Side-chain replacements in a minibinder against an ERCC4 domain-containing protein

The binder covers a surface of strands, adjoining loops and part of a helix on an ERCC4 domain-containing protein from Eggerthellaceae. This surface combines nonpolar side chains with polar groups and exposed backbone. All structures and binding effects described here are computed, and none has been measured.

Target sequence: MALTIIEDTRQQAGKHEAKREWWEREGVAVVRSKLAFGDYALPPAASVDTKMSIAELAMDIDQQHERFRAECAGARDAGCRLVILVENDDGVRDLAGLAAWRESDGQFAARKRAVRRLDGSRLAKACMTMQRRYGVRFEFCAPGEAARRVVEILTEEGRHGRIDA

Starting binder, 80 residues: MTKEEYRELLKELEDRLIKKFNISDFEKLKSDADLKKMFEYGMDVFDKRFKHLLYENFSEEKVKALIKWIIYNIAALLKR

The starting design meets the target through helices 1 and 4. In helix 1, K3, Y6, R7 and L10 lie over target T4, I6, V30 and V31. Helix 4 covers target K34 to F37, P43, P44, D77 and A78. Each mutant is made from, and compared with, the baseline, meaning the best design up to that point.

The mutant R7W/F26Y/L66V is predicted to be severely damaging. In the baseline, binder R7 rests against target V31 and L66 against target P43, while F26 in helix 2 has no stable target contact. The mutant cannot be placed reliably on the target. A bulky tryptophan may crowd the strands, or the shorter valine may fall short of the proline, but the effects cannot be separated. The starting design remains the baseline.

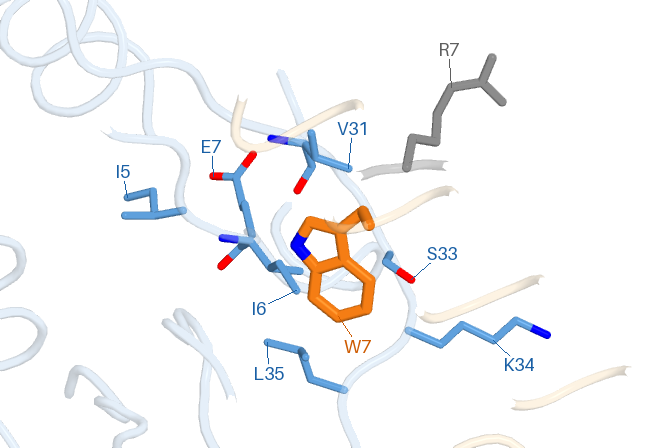
R7W overlaid on the baseline pose near target I6, V31 and S33, with the old side chain in gray, the new one in orange and target residues in blue. The close-ups each come from a single predicted structure, whose polar contacts are dashed; the discussion ignores those that don't recur across predictions.

With R7L/L10I/A76N, predicted affinity increases. All three positions loosen their own contacts: L7 only grazes target V31, R32 and S33, I10 loses target I6, and N76 in helix 4 exchanges packing against target F37 for slight contact with A36 and G74. Elsewhere, binder K68 gains target A78 and W69 gains target F37, while K3 loses its hydrogen bond to the target V30 backbone. Helix 4 may therefore sit more favorably, although no single replacement can be credited. All three are carried forward.

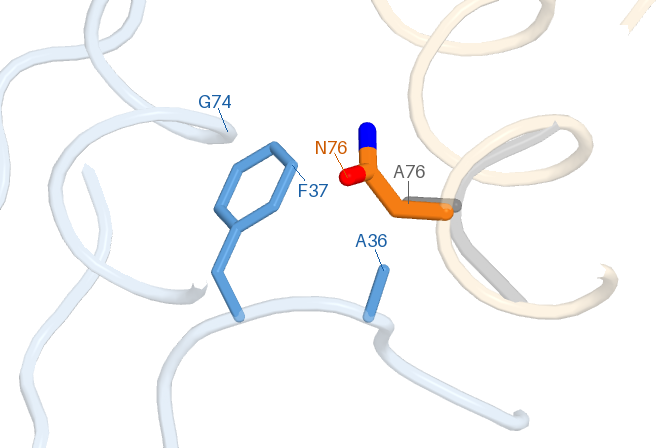
A76N beside target A36, F37 and G74.

K20E makes predicted binding weaker. Neither lysine nor glutamate at this helix 1 position holds a contact with the target, and the only gain is between binder L66 and target P44. The contacts do not explain the cost of this charge reversal, and K20 is retained.

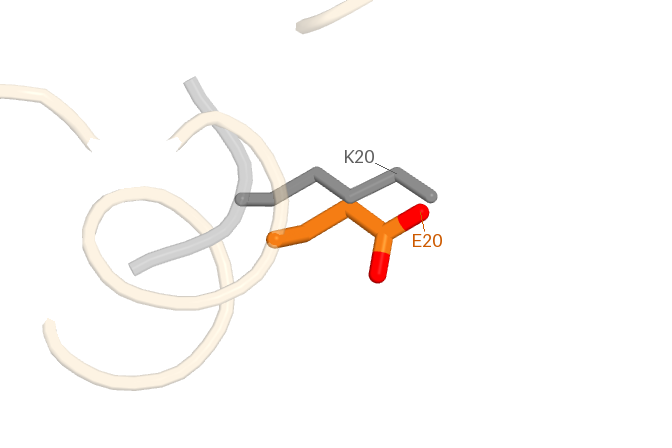
K20E, with no target residue near enough to be drawn.

For L66Y/W69Q/N73E/L77F, predicted affinity decreases sharply. These replacements run along the contact face of helix 4. Baseline W69 lies against target L35, F37, P43, P44 and C80, and N73 hydrogen-bonds to the backbone of target K34 and A36. On either side, L66 meets target P43 and L77 meets target K34 and A36. The mutant has no dependable bound arrangement and is discarded. Plausibly, glutamine cannot supply the broad nonpolar face of tryptophan, and glutamate lacks the hydrogen-bond donor of asparagine, although the two new rings may also contribute.

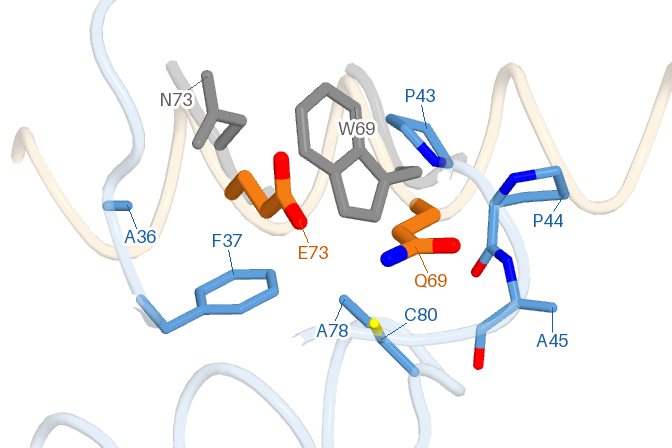
W69Q and N73E overlaid on the baseline pose, with target A36, F37, P43, P44 and C80.

K3R/A65G/K68Y/R80Y is far inferior by the score. Baseline K3 contacts target T4, A29 and V31, A65 contacts target P44, and K68 contacts target A78. The binder's terminal R80 sits near the like-charged target R10. Tyrosine removes that charge, yet the mutant's position on the target is uncertain. Glycine could be a liability, since it deletes a contacting methyl group and tends to destabilize helices. None of these replacements is kept.

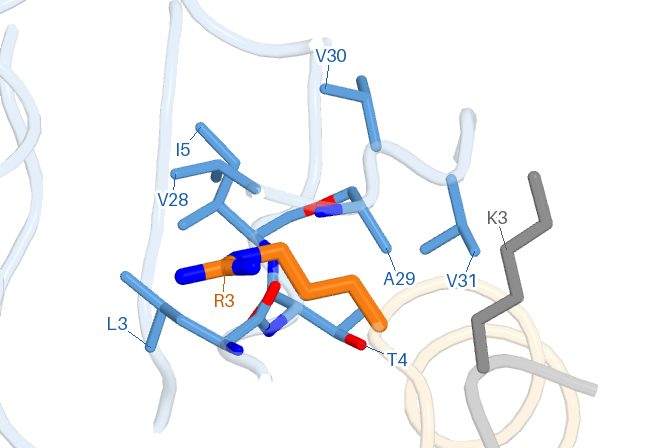
K3R superimposed on the baseline pose near target T4, A29, V30 and V31.

The combination K11E/K36N/K37R/R80Q is predicted to be advantageous. Where R80 brought a positive charge close to target R10, the neutral Q80 hydrogen-bonds to that arginine and to the backbone of target A36. In helix 1, E11 forms a hydrogen bond with target S33, which K11 only brushed. Binder positions 36 and 37 in helix 3 have no persistent target contact before or after, and K68 loses its packing against target A78. Reduced repulsion and the new hydrogen bonds are a likely explanation, though neither is tested alone. This mutant becomes the baseline.

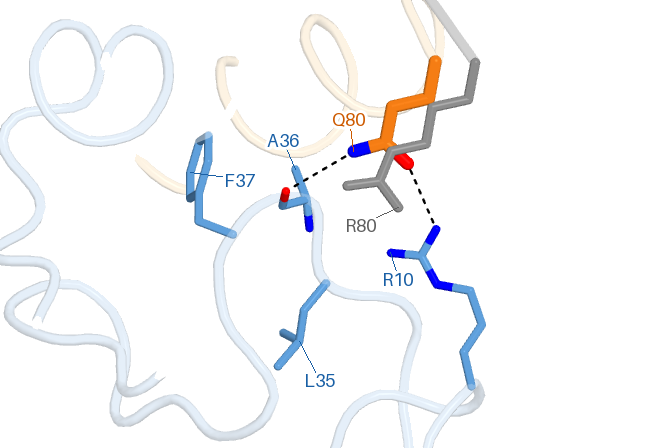
R80Q with target R10, L35, A36 and F37.

Predicted binding is much weaker for E14D/W69Y/N73Q/L77M. Baseline E14 in helix 1 only skims target S33 and K34, but W69 covers target L35, P43, P44 and C80, and both N73 and L77 engage target K34 and A36. Each replacement is chemically conservative, yet no reliable complex emerges and the set is rejected. Exact shape may matter here, because tyrosine has a smaller ring system than tryptophan and glutamine holds its amide farther out than asparagine.

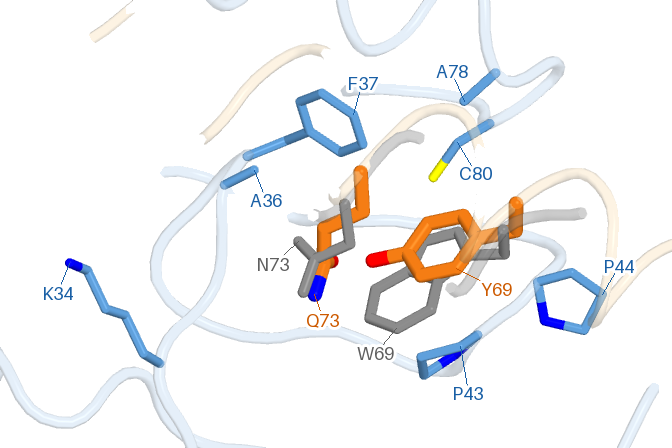
W69Y and N73Q with target K34, A36, F37, P43 and P44.

K3M/F58Y/K62P/L77P produces a large decrease in predicted affinity. In the baseline, K3 lies on target A29 and V31, K62 lightly touches target P44 and I163, and L77 covers target K34 and A36. The binder's loop residue F58 has no regular target partner. The mutant's contacts cannot be assigned, and it is not adopted. Proline lacks the backbone hydrogen needed for helical hydrogen bonding, so two prolines may distort helix 4.

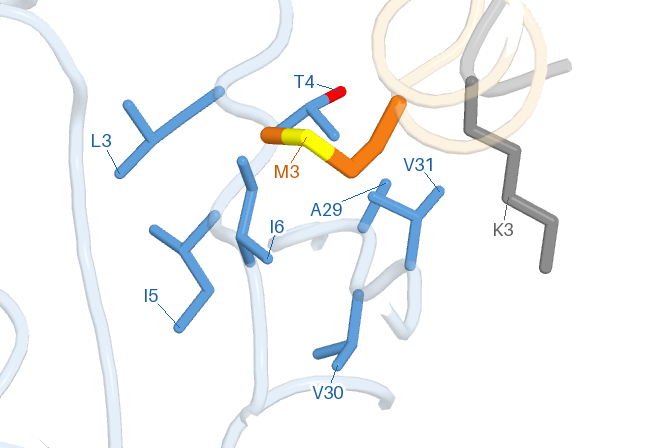
K3M overlaid on the baseline pose beside target T4, A29 and V31.

N76D alone is predicted to be highly damaging. In the current baseline, N76 rests against target F37, whereas the aspartate mutant has no well-defined placement. The two side chains are almost the same size, which points to the added charge or the lost hydrogen-bond donor. A carboxylate is probably costly to shield from water beside an aromatic ring. Asparagine stays.

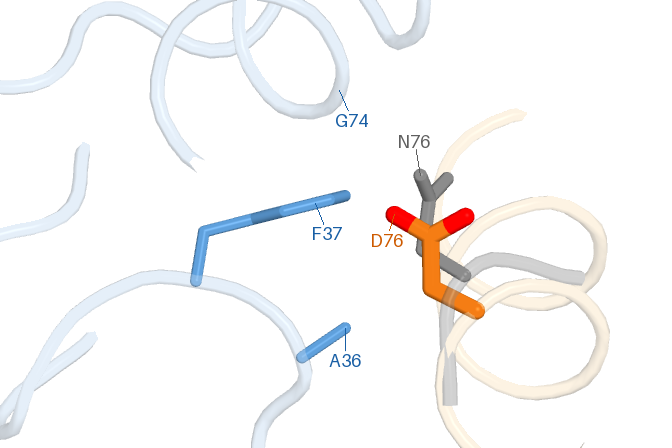
N76D next to target A36, F37 and G74.

With K3W/N57H/W69I, predicted binding is far weaker. Baseline K3 meets target A29 and V31, the loop residue N57 grazes target M1, and W69 spans the target patch from L35 to P44 and C80. No trustworthy arrangement is found for the mutant, so the baseline stands. Isoleucine may be too small for that patch, although added bulk at binder position 3 could also interfere.

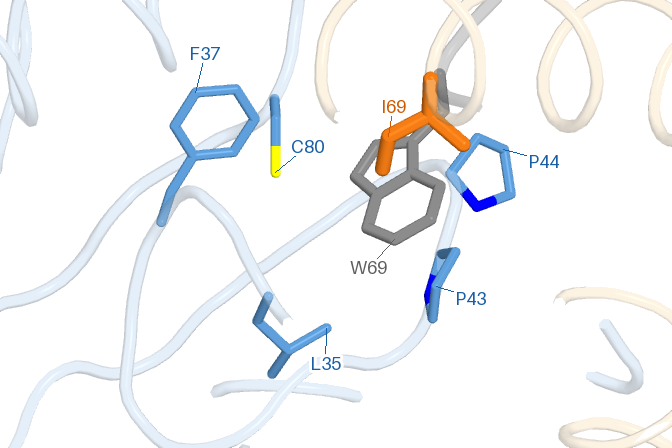
W69I superimposed on the baseline pose among target L35, F37, P43, P44 and C80.

Predicted affinity decreases greatly with K3F/I10M/K68N/W69V. Baseline I10 has only marginal contact with target I6, as does K68 with target D77 and A78, so the firmer packing at stake again belongs to K3 and W69. The mutant's binding geometry is unresolved, and it is dropped. The result fits a need for tryptophan at position 69, but that position is not changed in isolation.

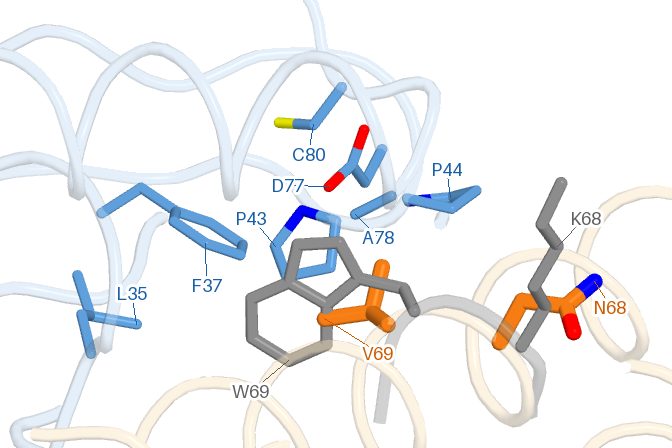
W69V and K68N overlaid on the baseline pose, with target L35, P43, P44, D77 and A78.

By the score, Y6N/E11S/L66E/L77H is greatly inferior. Baseline Y6 lies over target T4 and I6, E11 hydrogen-bonds to target S33, L66 meets target P43, and L77 meets target K34 and A36. The mutant cannot be positioned with confidence and is set aside. Making three packing residues more polar probably erodes the nonpolar faces of both helices, and serine may be too short to replace the glutamate.

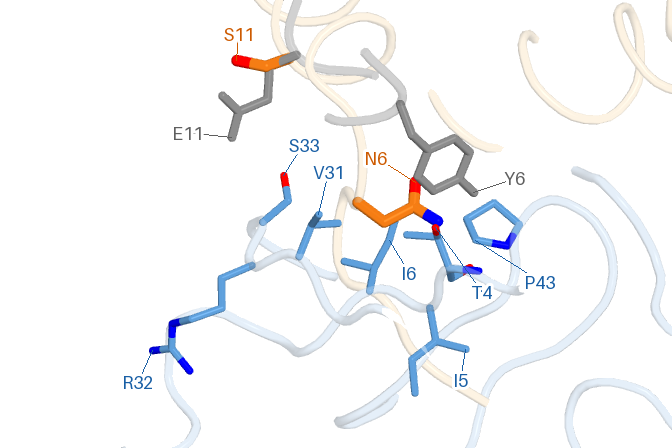
Y6N and E11S overlaid on the baseline pose near target T4, I6, V31 and S33.

E11M/N76L/L77M is predicted to be strongly damaging. Methionine cannot reproduce the hydrogen bond from E11 to target S33, leucine adds nonpolar bulk where N76 meets target F37, and M77 puts a flexible chain where leucine covered target K34 and A36. Without a reliable model of the mutant complex the cause remains open, but nonpolar character alone appears insufficient. The baseline is unchanged.

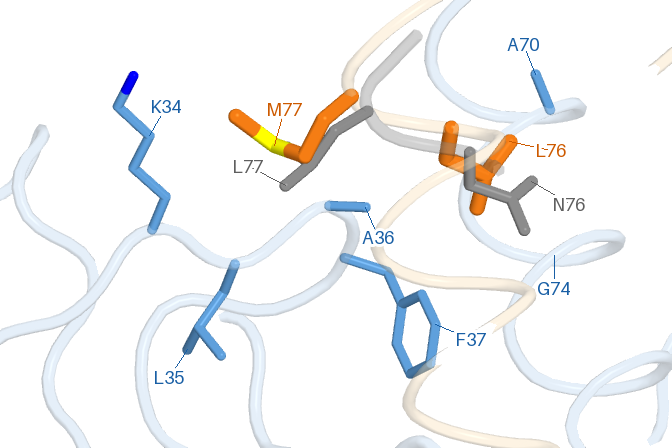
N76L and L77M with target K34, A36, F37 and G74.

The binder replacement L35F makes predicted binding stronger. This helix 3 position has no lasting target contact as either leucine or phenylalanine, although binder K68 regains its packing against target A78. The ring might adjust the binder's internal packing, but direct contacts do not account for the gain. F35 enters the baseline.

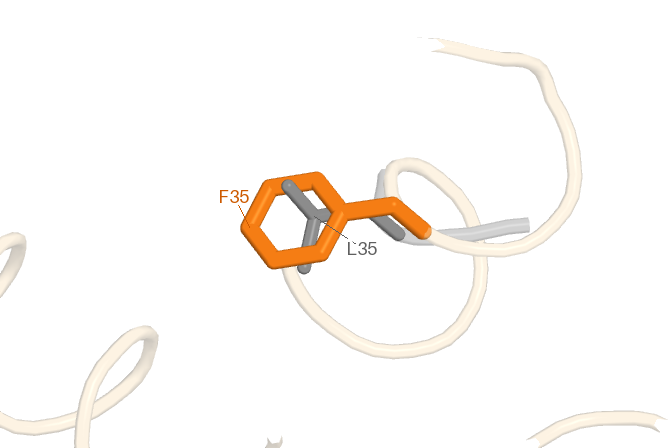
Binder L35F, with no target residue close enough to be shown.

K30D is predicted to be tolerated, with essentially no change in affinity. Neither side chain at this binder loop position engages the target consistently. Binder L66 gains contact with target P44 without evident benefit, and K30 is kept.

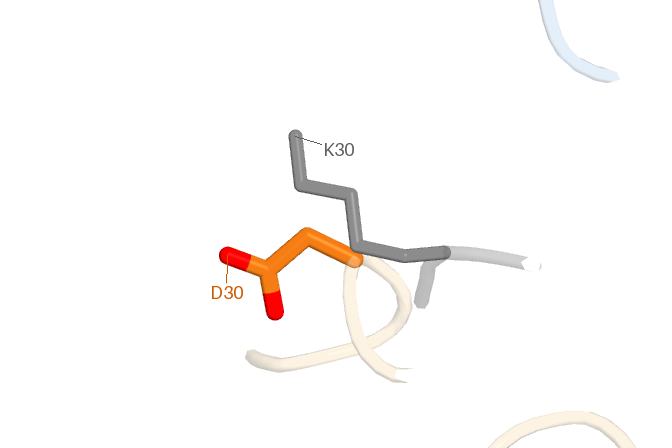
K30D, with no target residue within drawing range.

The best design overall carries R7L/L10I/K11E/L35F/K36N/K37R/A76N/R80Q. Its predicted binding is far stronger than that of the starting design, and its interface is modelled with confidence.

Final binder: MTKEEYLELIEELEDRLIKKFNISDFEKLKSDADFNRMFEYGMDVFDKRFKHLLYENFSEEKVKALIKWIIYNIANLLKQ

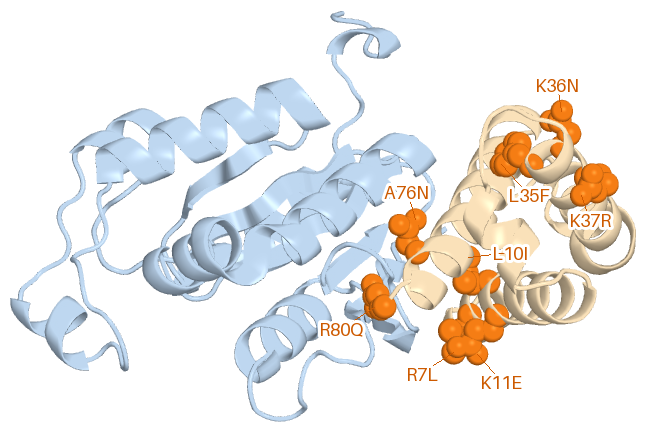
The whole final complex, with the target in pale blue, the binder in pale orange and side chains that differ from the start as orange spheres.

The predictions favor an interface centered on binder helix 4. Tryptophan at position 69 covers target L35, F37, P43, P44 and C80, and asparagine at 73 bonds to the backbone of target K34 and A36. Around them, a small A65 and the leucines at 66 and 77 supply close packing, while Y72 covers target D77 and A78. In helix 1, K3, Y6 and L7 lie over the target strands. At the edges, the favored side chains form hydrogen bonds: glutamate at 11 with target S33, and neutral glutamine at 80 with target R10. Away from the interface, phenylalanine is preferred to leucine at binder position 35, and lysine to glutamate at 20.

The clearest feature to avoid is aspartate at binder position 76, beside target F37, where alanine and asparagine are both accommodated. The predictions also disfavor replacing W69 or N73, putting proline or glycine in helix 4, making the packing residues polar, and leaving a positive charge near target R10, although these inferences rest on mutants with several replacements at once.